# Refining a minibinder against a Kytococcus DUF6318 protein

The target was a DUF6318 family protein from Kytococcus, possibly a single domain of it. Its binding site combined a helical patch with neighboring strands and loops.

Target sequence: EGAEAFARWYIETLSYLYEHPKAGVLDKYAGEDCNTCARHVRVARESEERNERADGETYTVLGTGEPLPEEGGFHVTVGFRQNPTTVRDSDGNVVEELSEQPEYGYTFKLHHQGRWVIQKMHPNPEPYYERDGK

Starting minibinder, 68 residues: GAEIYPDNPSDAPSLAIFAGLPPDRETVRAAAREAGITLDDEGDTYLYFDYPRPDDPGDTRDAAIRVS

The site included N35, T36, R39 and R42 on the target's helical side, F80, E96, Y104, Y106 and H122 in its strands, and S99 to Q101, P125 and E126 in its loops. All structures and binding verdicts here came from computation, not experiment. Each candidate was made from the running best and compared with it.

## 1. Y48H

Y48H was predicted to destabilize the complex. The binder's strand residue Y48 rested against target H122, and histidine kept that contact. Its smaller, more polar ring may have covered the surface less well. The starting design remained the running best.

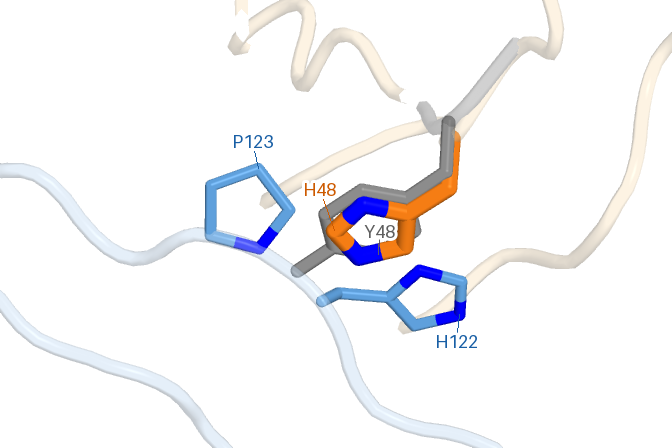
Y48H beside target H122 and P123, with the old side chain gray, the new one orange and target residues blue. In every panel, a dashed line is a polar contact in that particular model; the description keeps to bonds found in a majority of the models.

## 2. T60W

With T60W, predicted binding was reduced. T60, on a binder strand, only grazed target R39 and R42. The tryptophan variant could not be placed reliably, so poor accommodation of the bulky ring was only a possible explanation. Threonine was kept.

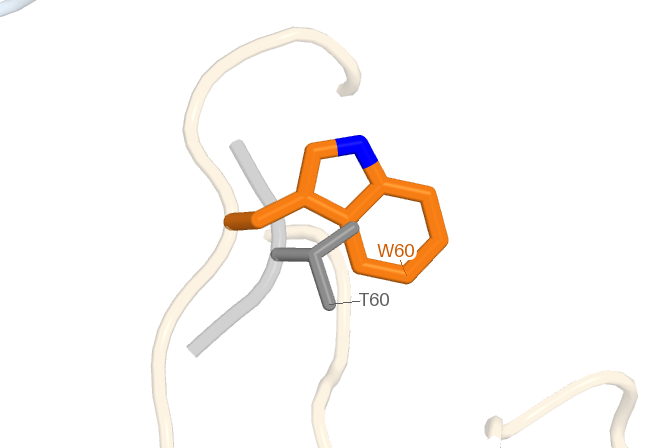
T60W, with no target residue near enough to be drawn.

## 3. G20D

G20D was superior by the score. Neither glycine nor aspartate at this binder loop position made a lasting contact with the target, so the contacts did not explain the gain. An effect on loop flexibility or overall charge was conceivable. This candidate became the running best.

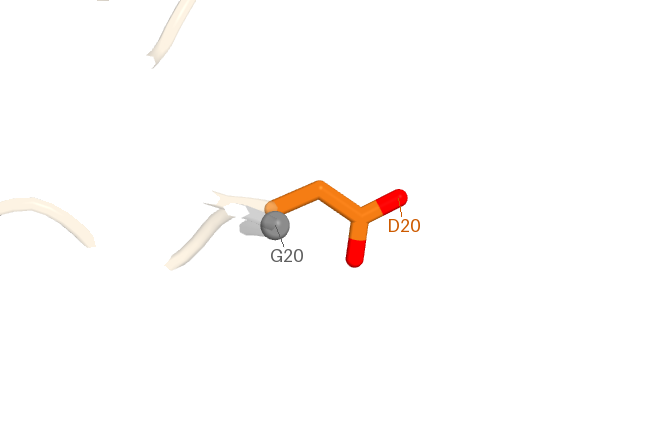
G20D, with no target residue within drawing range.

## 4. R53V+D59N

R53V+D59N was inferior by the score. In the binder's loop, R53 had formed a salt bridge with target E96, while D59 now only brushed target R39 and R42. Neither new residue engaged the target consistently. Losing the salt bridge was a plausible cost, but the two effects could not be separated. Both replacements were dropped.

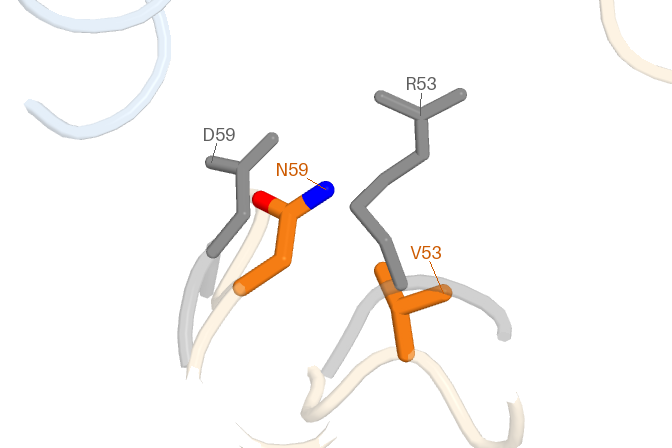
R53V+D59N, with the old binder laid onto the new pose and no target residue close enough to show.

## 5. D7I

Predicted binding improved with D7I. The binder's loop aspartate had formed a salt bridge with target R39 and a hydrogen bond with target Y106. Isoleucine instead nestled against the target's aromatic F80, Y104 and Y106, and its backbone hydrogen-bonded to Q101.

The pose shifted: the backbone hydrogen bond to target Y104 passed from binder P6 to Y5, while binder P6 and N8 bonded to target Q101 and Q82, respectively. Covering aromatic rings with a nonpolar side chain apparently outweighed the lost polar contacts. D7I joined G20D in the running best.

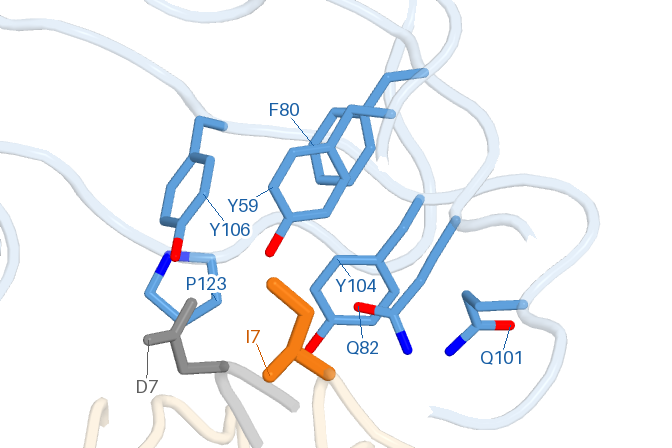
D7I among target Y59, F80, Q82, Q101, Y104, Y106 and P123.

## 6. R53K+D62N

R53K+D62N was predicted to destabilize the complex greatly. Binder R53 had paired with target E96 and hydrogen-bonded to the backbone of V95, whereas lysine hardly reached E96. On a binder strand, D62 had held a salt bridge to target R39 and a hydrogen bond to Y106. Neutral asparagine lost both and bonded to target H122. Binder I7 also lost its contacts with target F80 and Q101. This candidate alone could not apportion the damage, and it was discarded.

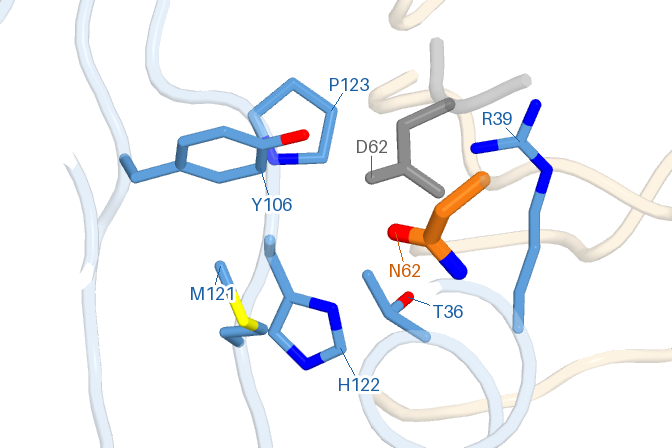
D62N from this pair, with target T36, R39, Y106 and M121 to P123.

## 7. D62N

D62N alone was far inferior by the score. Asparagine again traded target R39 and Y106 for H122, and binder I7 again lost target F80 and Q101. The large drop therefore did not require R53K. In this background, the change at position 62 seemed to disturb the seating of the I7 loop as well as its own contacts. The running best stood.

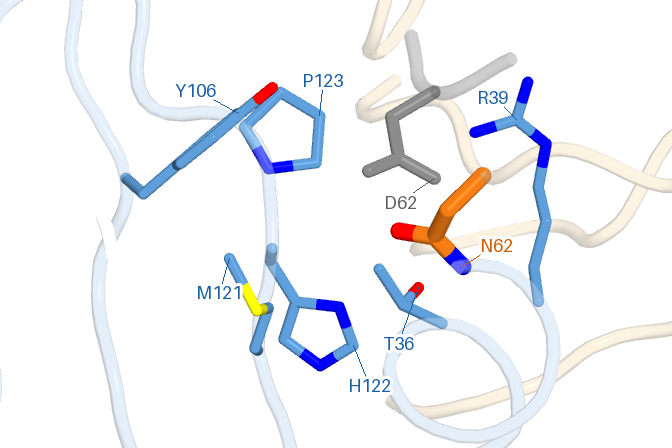
D62N alone, with target T36, R39, Y106 and M121 to P123.

## 8. D41F

Predicted binding fell sharply with D41F. The binder's strand residue D41 lay against target H122 and hydrogen-bonded to it. Phenylalanine is larger and cannot make that side-chain bond, which may explain the loss, although the variant had no dependable modelled pose. Aspartate stayed.

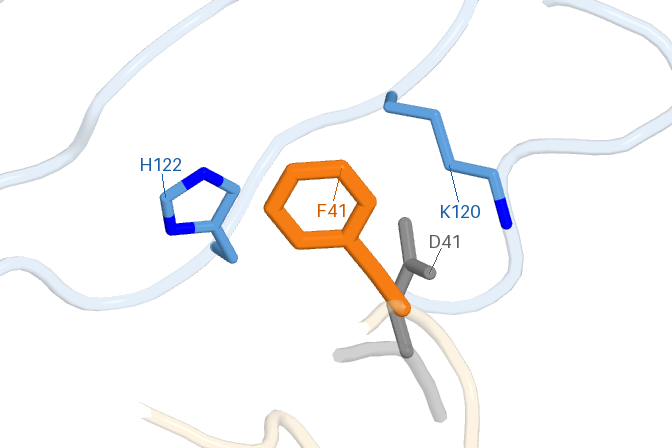
D41F near target K120 and H122.

## 9. F49L+D62N

F49L+D62N was predicted to stabilize the complex. Position 49, on a binder strand, made no persistent target contact as either residue. N62 gave up the salt bridge to target R39, but this time hydrogen-bonded to target T36 and Y106 while staying against Y106 and P123. Binder D59 gained a salt bridge to R39.

Since D62N alone had fared badly, F49L evidently changed its effect, perhaps by adjusting how the binder's strands sat. F49L was never tried alone, so the gain belonged to the pair. Both entered the running best, alongside D7I and G20D.

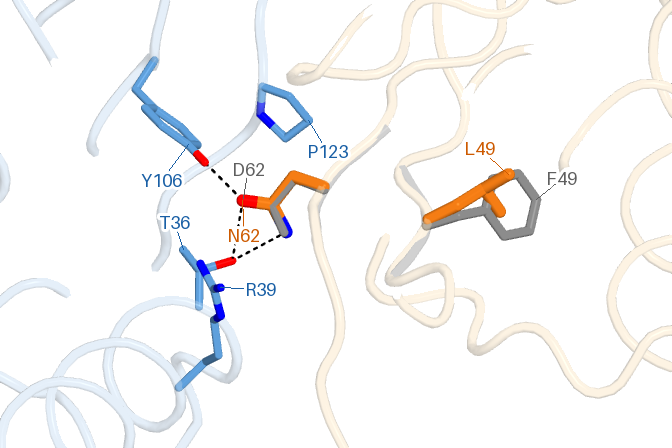
F49L+D62N, with target T36, R39, Y106 and P123.

## 10. P9D

P9D was far inferior by the score. P9, in the binder's first helix, leaned on target E100 and Q101. No trustworthy pose emerged for the variant. Aspartate may have been repelled by E100, or the binder may have needed proline's rigidity close to I7. Proline was retained.

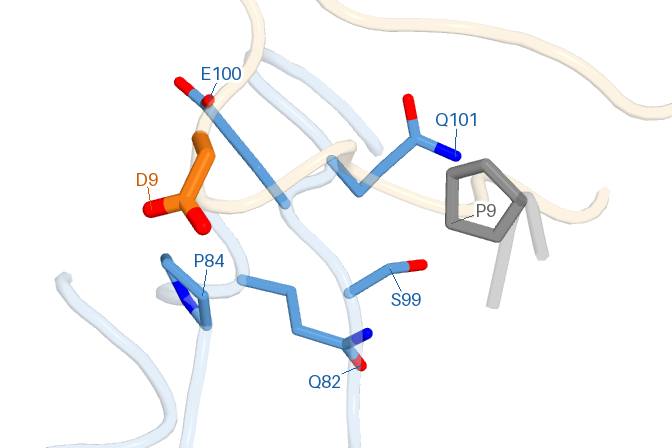
P9D laid onto the earlier design's pose, near target Q82, P84 and S99 to Q101.

## 11. I7M+R53K

For I7M+R53K, predicted binding was reduced. Methionine still touched target F80, Y104 and Y106 and also reached Y59, but the backbone hydrogen bond to Q101 disappeared. Lysine kept the salt bridge to target E96 but lost the bond to the V95 backbone. Branched isoleucine may have held its loop more firmly, and arginine offered more hydrogen-bond donors, but neither effect was isolated. The pair was not carried forward.

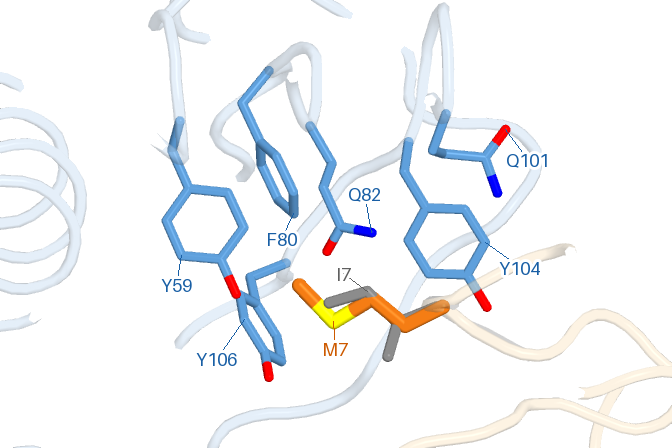
I7M from this pair, among target Y59, F80, Q82, Q101, Y104 and Y106.

## 12. Y46R

Y46R was predicted to destabilize the complex severely. On a binder strand, Y46 lay against target P125 and hydrogen-bonded to E126. Arginine could in principle pair with that glutamate, but the variant's placement was too uncertain to read. A flexible, charged chain was probably a poor substitute for the phenol ring, and tyrosine stayed.

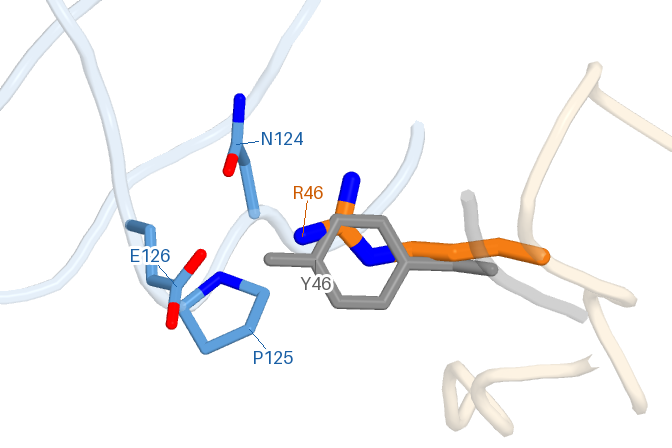
Y46R beside target N124, P125 and E126.

## 13. Y46F

Y46F also greatly reduced predicted binding. Phenylalanine preserved the contact with target P125 but lacked the hydroxyl that bonded to E126. Binder T60 also lost its backbone hydrogen bond to target R39. Together with Y46R, this suggested that the position needed both the ring and its hydroxyl. The running best was unchanged.

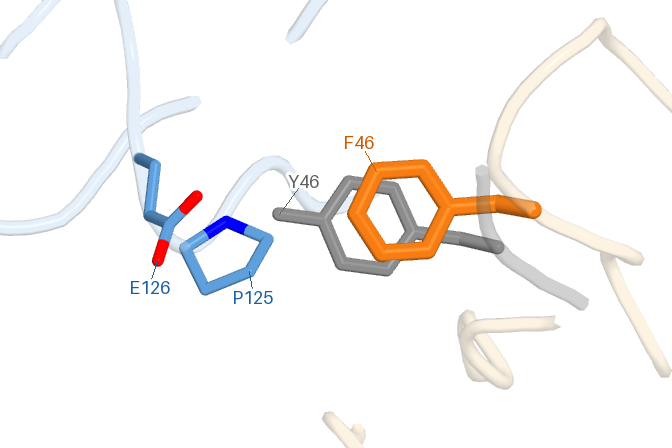
Y46F beside target P125 and E126.

## 14. D41L

By the score, D41L was far inferior. Leucine is closer to aspartate in size than phenylalanine is, yet this variant also lacked a reliable pose. Both nonpolar replacements removed the group that hydrogen-bonded to target H122, pointing to a need for polarity here. D41 was kept.

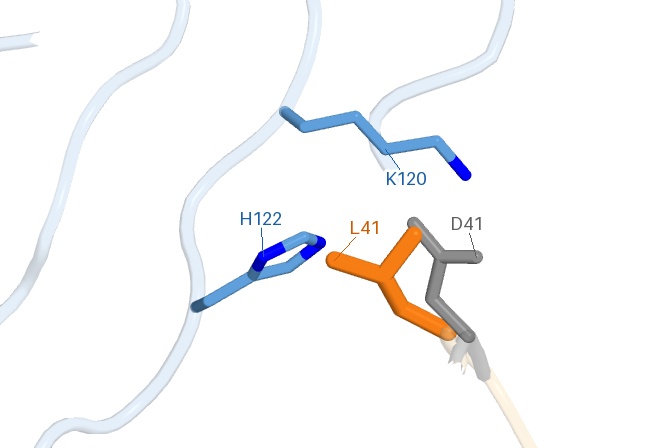
D41L laid onto the earlier design's pose, near target K120 and H122.

## 15. D59E+R61K

Predicted binding was much reduced by D59E+R61K, although both charges were preserved. Binder D59 had formed salt bridges with target R39 and R42. The longer glutamate lost them and sat near the like-charged target E96. On the adjoining binder strand, lysine kept R61's salt bridge to E96, while binder S10 lost a hydrogen bond to target S99. Misplaced negative charge was a plausible cause, though D59E was not tested alone. Neither replacement was adopted.

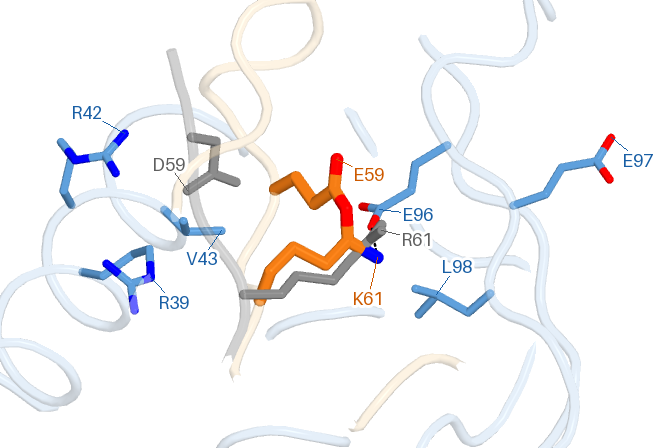
D59E+R61K with target R39, R42, V43 and E96 to L98.

## 16. R53D

R53D was predicted to destabilize the complex strongly. Binder R53 had engaged target V95 and E96 despite lying near the positive R39. Aspartate formed a salt bridge with R39 instead, and the pose shifted: binder I7 left target F80 and touched T36, and binder Y5 lost its backbone bond to target Y104. The new charge pair apparently did not repay the loss of the old arrangement, so arginine remained.

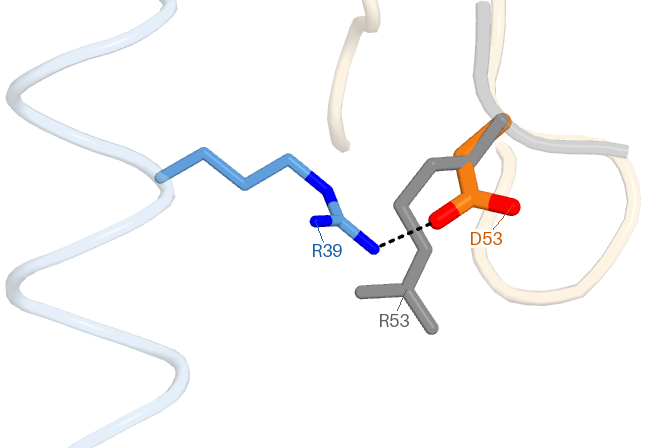
R53D near target R39, with the old binder laid onto the new pose.

## 17. D40S+N62H

D40S+N62H was far inferior by the score. The binder's strand residue D40 had hydrogen-bonded to target N35, and N62 to target T36 and Y106. Serine might have been too short, or histidine too bulky, but without a credible pose or single replacements the cause stayed open. The pair was rejected.

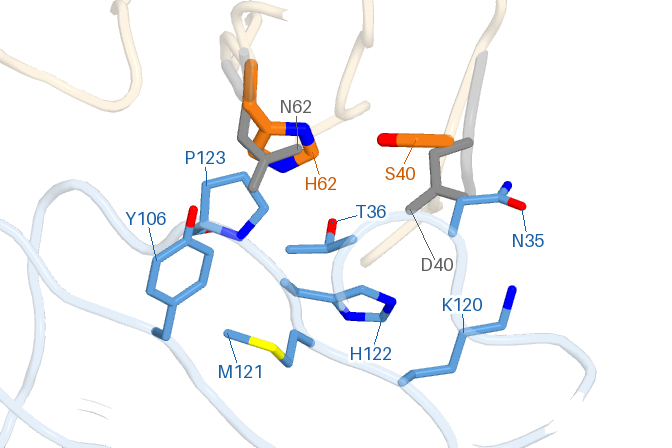
D40S+N62H laid onto the earlier design's pose, with target N35, T36, Y106 and K120 to P123.

## What the target wants from a binder

The best design overall was candidate 9, carrying D7I+G20D+F49L+N62 from the D62N replacement. It was far superior to the start by the score, and its interface was predicted with confidence.

Final sequence: GAEIYPINPSDAPSLAIFADLPPDRETVRAAAREAGITLDDEGDTYLYLDYPRPDDPGDTRNAAIRVS

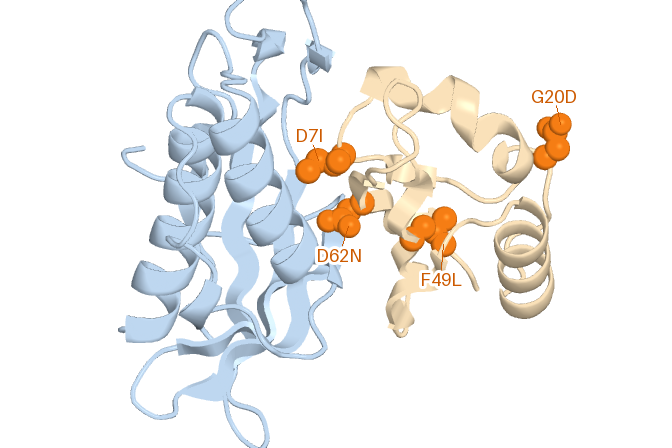
The final complex, with the target pale blue, the binder pale orange and side chains that differ from the start as orange spheres.

The predictions favored a nonpolar side chain at binder position 7, with isoleucine covering target F80, Y104 and Y106. Around it, binder residues 5 to 10 laid hydrogen bonds along target Q82, S99, Q101 and Y104, with proline preferred to aspartate at 9. On the binder's strands, the favored residues were aspartate at 41 for target H122, tyrosine at 48 for H122 and P123, and tyrosine at 46 for P125 and E126.

Charge placement also appeared to matter. The best model set binder D59 against target R39 and R42, R53 and R61 against target E96, and R66 against target E126. Asparagine at binder position 62 linked target T36 and Y106, but was favored only with L49. Binder D20 helped without any lasting target contact.

The predictions argued against nonpolar residues at binder position 41, tryptophan at 60, a negative charge at 53 and loss of the hydroxyl at 46. They also cautioned against assuming that a conservative replacement is harmless, or that its effect will be the same in every background.